Editing a minibinder against an archaeal DNA methyltransferase

Our target is the methylated-DNA--[protein]-cysteine S-methyltransferase from a Candidatus Aenigmatarchaeota archaeon.

Here is the target sequence: MFVRVAGARLEVDESLIRNKSRDDIAKDVDAYMKRRRLTFEDYDVDMKPFTHFQRRVLVEMRHIPFGMTFSYKRLAELVGRPHAYRAVANVCATNALPIIIPCHRVVGSHSLGGYSAGLGVKKALLRLEMGH

And here is the starting binder: MTFREKVAAFARRAARESGGENAREAAMFLRFLRSPSPKTSRETLYRPGLLFLLRVGAERLQRELRAEYER

Computed backbone of the complex, before any changes:
Amino acid sequence: MFVRVAGARLEVDESLIRNKSRDDIAKDVDAYMKRRRLTFEDYDVDMKPFTHFQRRVLVEMRHIPFGMTFSYKRLAELVGRPHAYRAVANVCATNALPIIIPCHRVVGSHSLGGYSAGLGVKKALLRLEMGH
Amino acid sequence: MTFREKVAAFARRAARESGGENAREAAMFLRFLRSPSPKTSRETLYRPGLLFLLRVGAERLQRELRAEYER
């Protein structure tokens, strides 16, 4: 499905979400865009398609609070693979659940890094979360 | 005191110990902690709390939170 975020459409693979309808997801993303929802911890995400390393990275990303960022390197350290920051970046780049799993909160040490929907969207999401 | 309340207390301590420098980040994190979640567990409170303390550079409070989590 597609959700509208910051004037762009983001593709969300709702087949990975066991406990939410398409209508629920659309409503929850709209609430997030209005700063009425700060977390998606209530989402039951099917982790079965992911490797052990991918699961660790995705789970840790889900723990990054609204309004905060961490570097790819720091996230690699947090998951116990301190030299695997390129592999962490690949997990972020292939994230099938943007917003719900907040890969936009993972940045480079000296740059925003990348974002599949473009850096304009990433900047807009970070501005939203930081109160702009 | 619930574990959620303990994590919130660590966030408030971090703000106080910085002389208010981290007050905005602490306030946003406290709002994050109050958001509803039917799947809240000790781990889903601990990890975000640890990440907050790491983000604001509160190294001693990180160790204290870990000790509280492992209790």
């Amino acid at each position: 499905m597609f959700v509208r975020v910051a004037g762009a459409r983001l593709e969300v693979d709702e087949s990975l979400i066991r406990n939410k309808s398409r209508d629920d997801i659309a409503k929850d993303v709209d609430a997030y865009m209005k700063r009425r929802r700060l977390t998606f911890e209530d989402y039951d995400v099917d982790m079965k398609p992911f490797t052990h390393f991918q699961r660790r990275v995705l789970v840790e990303m889900r723990h990054i609070p609204f309004g905060m960022t961490f570097s790819y390197k720091r996230l690699a350290e947090l998951v116990g693979r301190p030299h695997a920051y390129r592999a962490v970046a690949n997990v972020c780049a292939t994230n099938a659940l943007p917003i719900i799993i907040p890969c936009h909160r993972v940045v480079g040490s000296h740059s925003l890094g990348g974002y599949s929907a473009g850096l304009g969207v990433k900047k807009a999401l970070l501005r939203l979360e930081m109160g702009h | 005191m619930t574990f959620r309340e303990k994590v919130a207390a660590f966030a408030r301590r971090a703000a106080r110990e910085s002389g208010g420098e981290n007050a905005r980040e602490a306030a946003m994190f406290l709002r994050f902690l109050r958001s509803p979640s039917p799947k809240t567990s000790r781990e889903t409170l601990y990890r975000p709390g640890l990440l907050f303390l790491l983000r604001v550079g509160a190294e001693r409070l990180q160790r204290e939170l870990r000790a509280e989590y492992e209790r």

Every structure and effect you are about to meet is a computed prediction, plausible but untested by experiment.

We begin with M28Q and F32Y in the binder's second helix, substitutions predicted to enhance affinity for the target. M28 rests on the target's F66, whereas Q28 lies against G67 and hydrogen bonds to the backbone of E129. At binder position 32, tyrosine keeps phenylalanine's contacts with the target's T39 and P65, and trades L38 for F66. We may be gaining a polar anchor while the ring takes over the packing on F66, though we cannot divide the credit. We carry both edits forward.

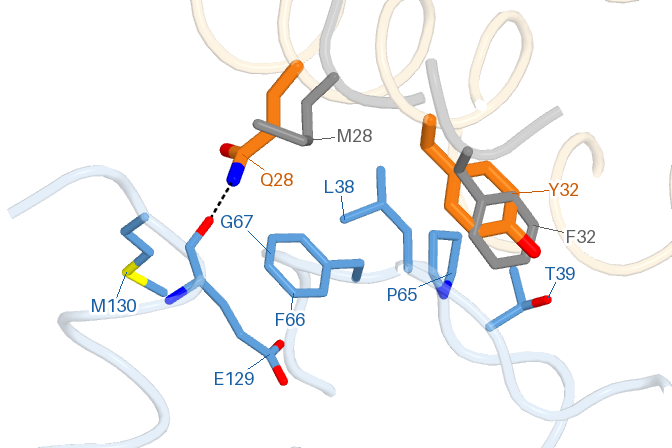
M28Q and F32Y, with old side chains in gray, new ones in orange, and target residues including T39, P65, F66, G67 and E129 in blue. Here and below, any dashes link polar atoms that lie close in one sampled model; the discussion ignores those that don't recur across predictions.

Next we try F29Y and L51F, a variant expected to bind far more weakly than the running best. The binder's F29 touches the target's P65, while L51, in the third helix, nestles among the target's H63, I64, F70 and L78. After the edits, the binder has no reliable placement. Perhaps that site suits leucine's shape better than a rigid ring, but the new hydroxyl at 29 could also contribute.

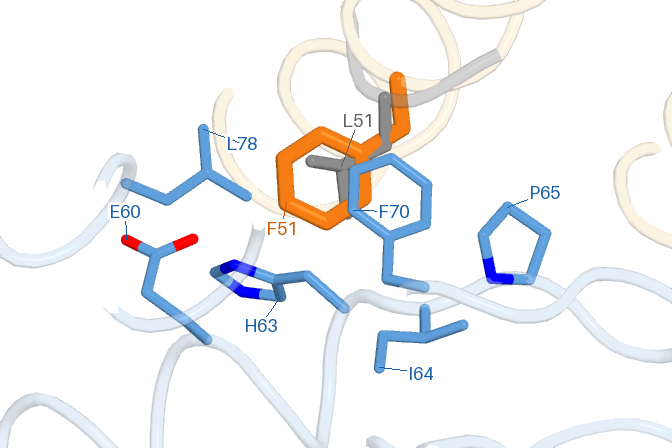
L51F among target residues E60, H63, I64, P65, F70 and L78.

R47V with P48V may render the binder much less potent at binding the target, as modelled. Both residues sit in the third helix against the target's H63, and R47 also forms a salt bridge with the target's E60. Valine cannot make that bridge, and its branched side chain is a poor helix former. Either could explain why no convincing complex emerges.

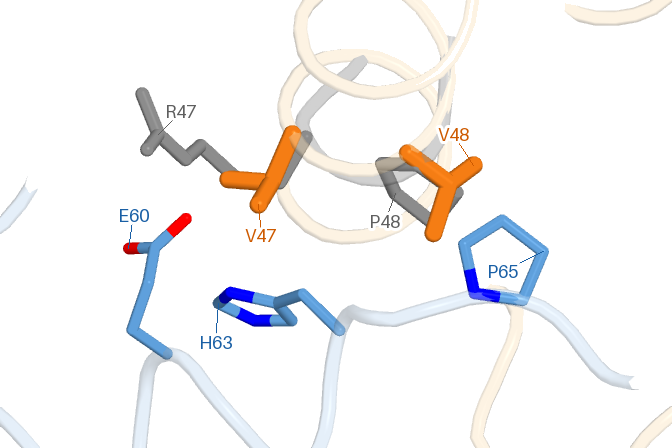
R47V and P48V overlaid on the earlier pose, near target residues E60, H63 and P65.

With F29Y and L54I, predicted affinity turns out far lower. The binder's L54 lies across the target's F70, R74 and L78, and the variant finds no dependable position. Isoleucine is just as greasy but branches closer to the backbone, so shape may matter here. Notice, though, that F29Y is present again, altering the ring beside the target's P65.

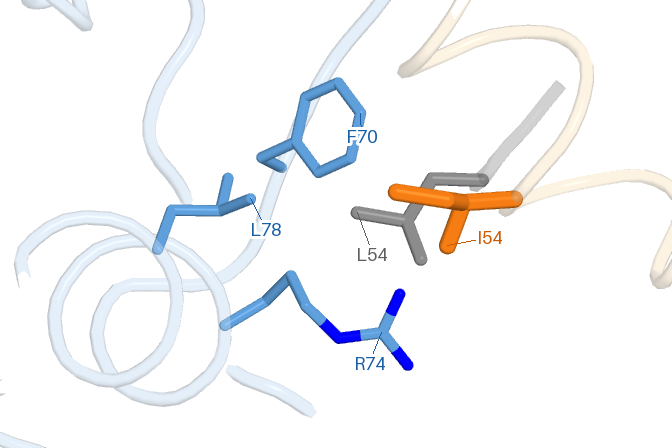
L54I overlaid on the earlier pose, beside target residues F70, R74 and L78.

Now take R47Q and L54D, which are likely a major setback. Glutamine removes the charge that pairs with the target's E60, and aspartate puts a charge where leucine covered the target's F70 and L78. You might hope for a new salt bridge to the target's R74, but the binder cannot be placed with any certainty. Both edits stay behind.

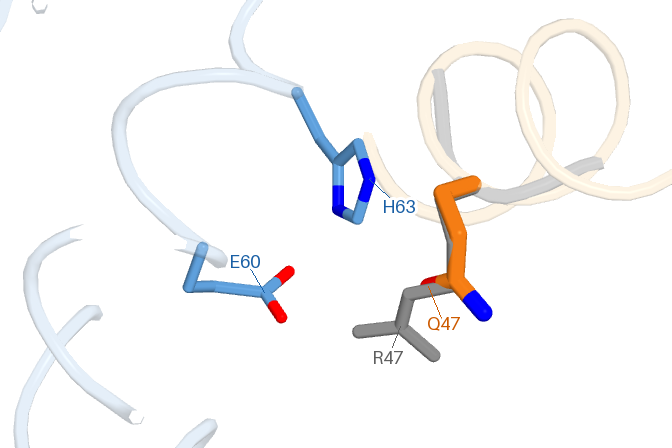
R47Q overlaid on the earlier pose, near target residues E60 and H63.

The P38R and L51Q substitutions are predicted to reduce affinity sharply. P38, in a binder loop, leans on the target's D42, an apparently reasonable partner for arginine. Glutamine at 51, however, brings a polar amide to the largely nonpolar site around the target's I64, F70 and L78. No clear binding arrangement remains, and that mismatch is one plausible cause.

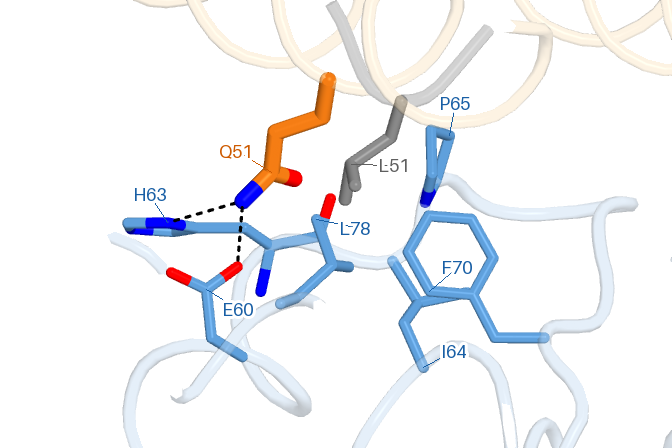
L51Q among target residues E60, H63, I64, P65, F70 and L78.

The variant with F29W and R31D is predicted to show much weaker binding than the running best. The binder's R31 sits near the target's R35, positive beside positive, so reversing its charge sounds attractive. Yet the model offers no trustworthy complex. Tryptophan may be too bulky beside the target's P65, or aspartate may unsettle the second helix.

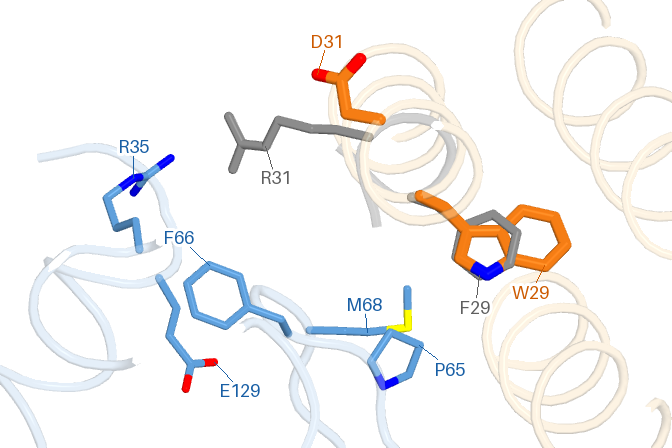
F29W and R31D overlaid on the earlier pose, with target residues including R35, P65 and M68.

R47G and P48A may leave the binder far less potent, going by the prediction. Glycine gives up the salt bridge to the target's E60 and adds flexibility to the helix, while alanine offers the target's H63 less surface than proline does. With so little left to hold this patch, it makes sense that the binder's position becomes uncertain.

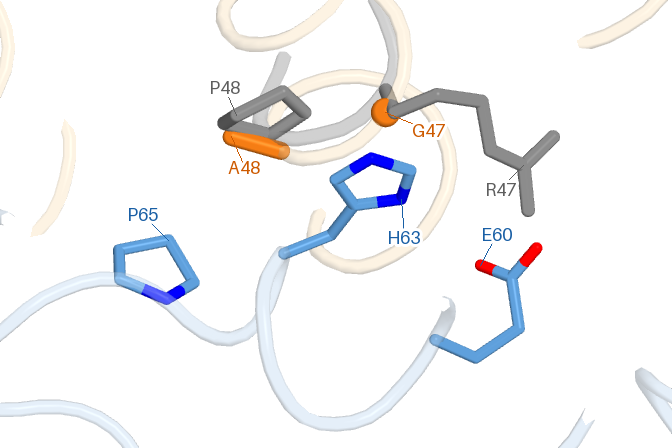
R47G and P48A beside target residues E60, H63 and P65.

Following F29Y and R55Q, computed affinity comes out lower. Here the binder stays docked. Y29 still touches the target's P65, and Q55, like the arginine it replaces in the third helix, lies on the target's M68 and F70 and hydrogen bonds to the backbone of T69. These unchanged contacts do not explain the decline. We do learn that tyrosine at 29 need not dislodge the binder, and we keep the running best.

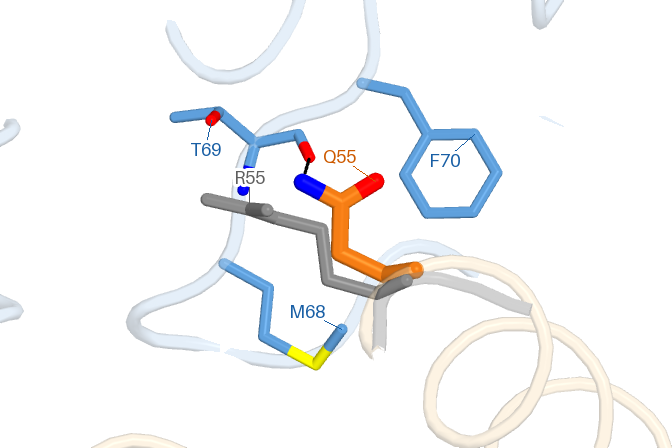
R55Q beside target residues M68, T69 and F70.

What about F3Y with L51R? That is likely a large step backward. F3, in the binder's first helix, makes no lasting contact with the target. L51R drives a long, charged side chain toward the target's I64, F70 and L78, and the variant has no credible docking. I suspect the arginine, although an effect of F3Y on the fold remains possible.

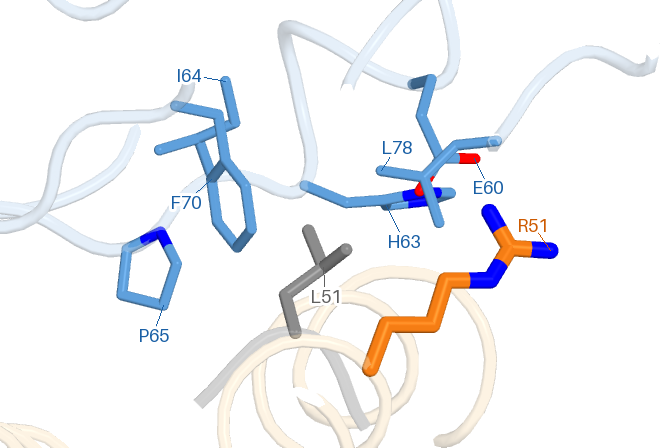
L51R overlaid on the earlier pose, among target residues including H63, I64, F70 and L78.

The Q28M and Y32D substitutions are expected to reduce affinity greatly. Restoring methionine removes the hydrogen bond to the backbone of the target's E129, and aspartate takes away the ring lying on the target's T39, P65 and F66. The binder loses its defined placement. Since the starting design docks with M28, losing the aromatic ring seems the likelier cause.

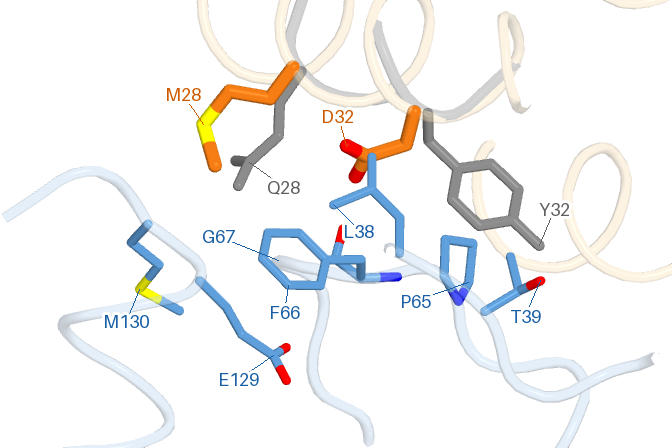
Q28M and Y32D overlaid on the earlier pose, with target residues including T39, P65, F66 and E129.

The variant carrying Q28N and R31P is predicted to bind far less well than the running best. Asparagine is shorter than glutamine and may not reach the backbone of the target's E129. Proline, replacing the arginine near the target's R35, lacks the backbone hydrogen that the middle of a helix needs. No reliable complex appears, possibly because the second helix is distorted.

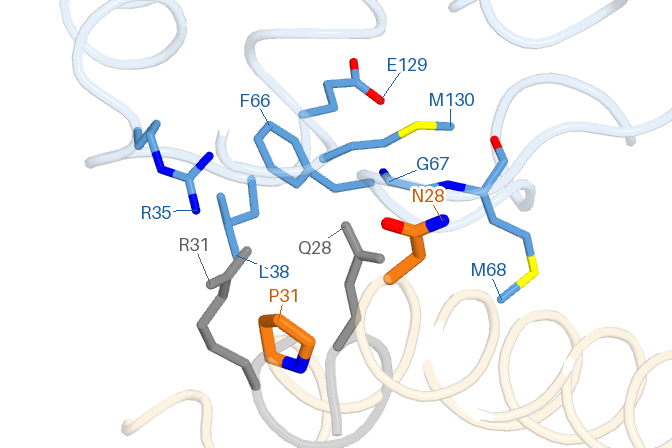
Q28N and R31P overlaid on the earlier pose, with target residues including R35, L38, G67 and E129.

P36M together with P48I may make the binder much more potent at binding the target, as modelled. P36, in the loop after the second helix, has no consistent partner, but M36 reaches the target's E41. I48 touches the target's H63 just as proline does. Elsewhere, the binder's Y32 picks up the target's L38, and the binder's P38 lets go of the target's D42. A longer side chain and a freer backbone may help the loop settle against the target. This pair becomes our running best.

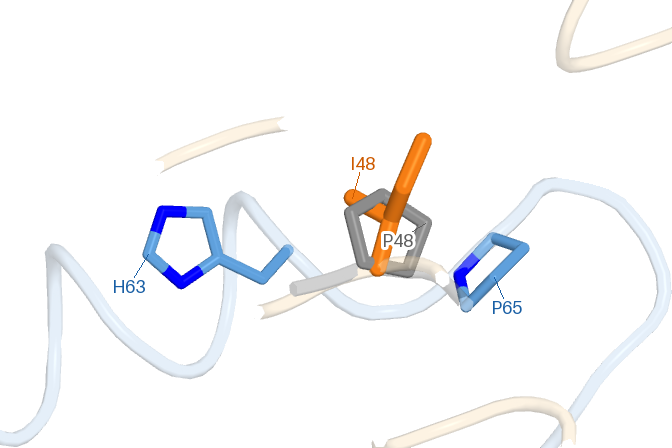
P48I beside target residues H63 and P65.

After I48P and R55A, predicted affinity turns out higher. The restored proline still meets the target's H63, and alanine retains arginine's contacts with the target's M68 and F70. Meanwhile, the binder's Q28 gains a hydrogen bond to the target's F66 backbone, and the binder's F29 leaves the target's M68. A small, helix-friendly side chain may be enough at 55, though neither edit is tested alone. Isoleucine at 48 is evidently dispensable, which hints that M36 mattered in the previous trial. We keep both edits.

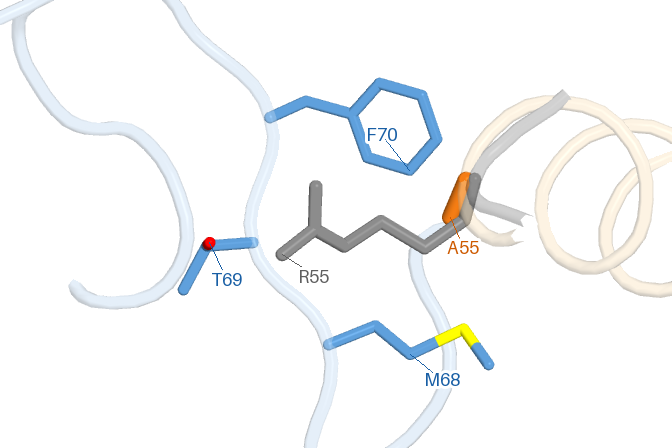
R55A beside target residues M68, T69 and F70.

Moving on, F29W with F52W is likely a severe setback. These binder phenylalanines, from the second and third helices, rest on the target's P65 and M68 respectively. Enlarging both leaves no well-defined complex, perhaps because this short target loop cannot accommodate the extra bulk.

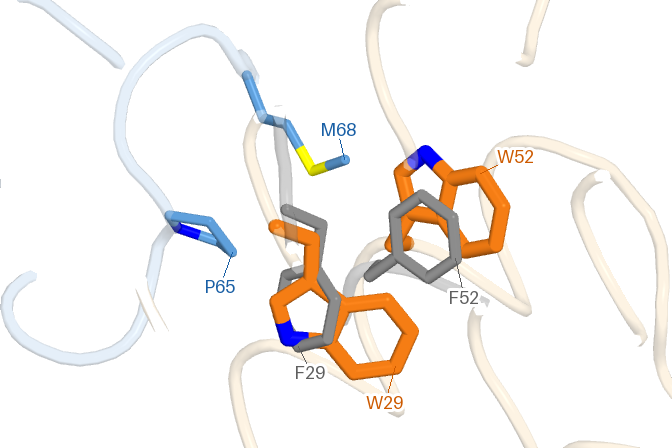
F29W and F52W overlaid on the earlier pose, beside target residues P65 and M68.

The P48Y and F52Y substitutions are predicted to cut affinity substantially. One puts a large ring where compact proline meets the target's H63, and the other adds a hydroxyl beside the target's nonpolar M68. The binder's placement becomes doubtful, and crowding or a buried polar group could be responsible.

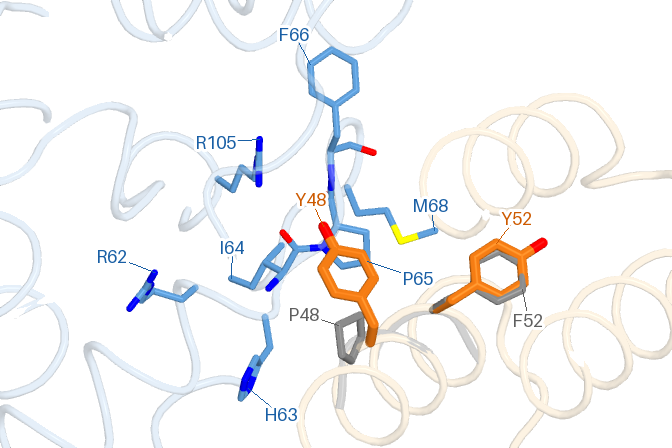
P48Y and F52Y overlaid on the earlier pose, with target residues including H63, P65 and M68.

The R31Q and R47Q variant is expected to show far weaker binding than the running best. It remains docked, with Q31 on the target's L38 and Q47 on the target's H63. But position 31 loses its hydrogen bond to the target's R35 backbone, and position 47 loses its salt bridge to the target's E60. Relieving the repulsion with R35 apparently does not make up for those losses.

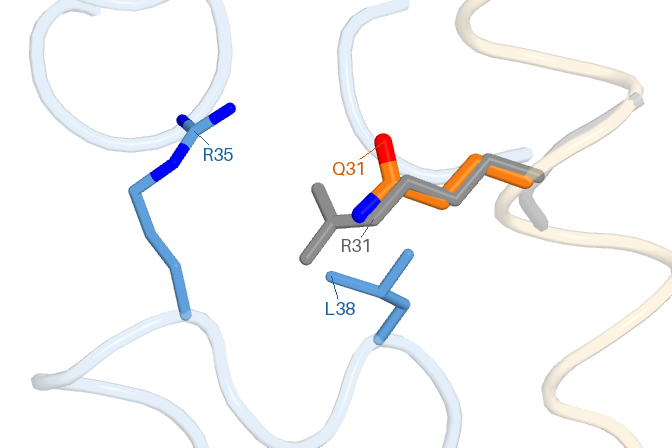
R31Q beside target residues R35 and L38.

That leaves the design from the I48P and R55A trial as our overall best. It differs from the start by M28Q, F32Y, P36M and R55A, has a confidently modelled interface, and is predicted to bind far better.

Here is its sequence: MTFREKVAAFARRAARESGGENAREAAQFLRYLRSMSPKTSRETLYRPGLLFLLAVGAERLQRELRAEYER

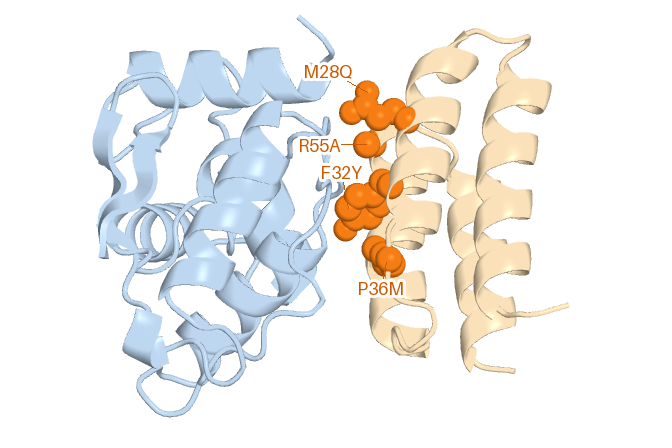
The whole final complex, with the target in pale blue, the binder in pale orange, and side chains that differ from the start as orange spheres.

So what does this target want? The predictions favor close, nonpolar packing along its stretch from H63 to F70. On the binder, that means leucine at 51 and 54 around the target's F70, phenylalanine at 29 and 52 on the target's P65 and M68, and an aromatic ring at 32 spanning the target's L38, T39, P65 and F66. Alanine suffices at binder position 55, and either proline or isoleucine fits at 48.

Around that core, the predictions favor polar side chains with reach: Q28 to the target's backbone at F66 and E129, R31 to its backbone at R35, and R47 to its E60. They also favor methionine at 36, in a binder loop whose S37 and T40 hydrogen bond to the target's E41.

They disfavor variants that put charge, polarity or extra bulk into the nonpolar core, place proline within the second helix, or give up the arginine at 47. Because the edits all come in pairs, take each single-position preference as an inference.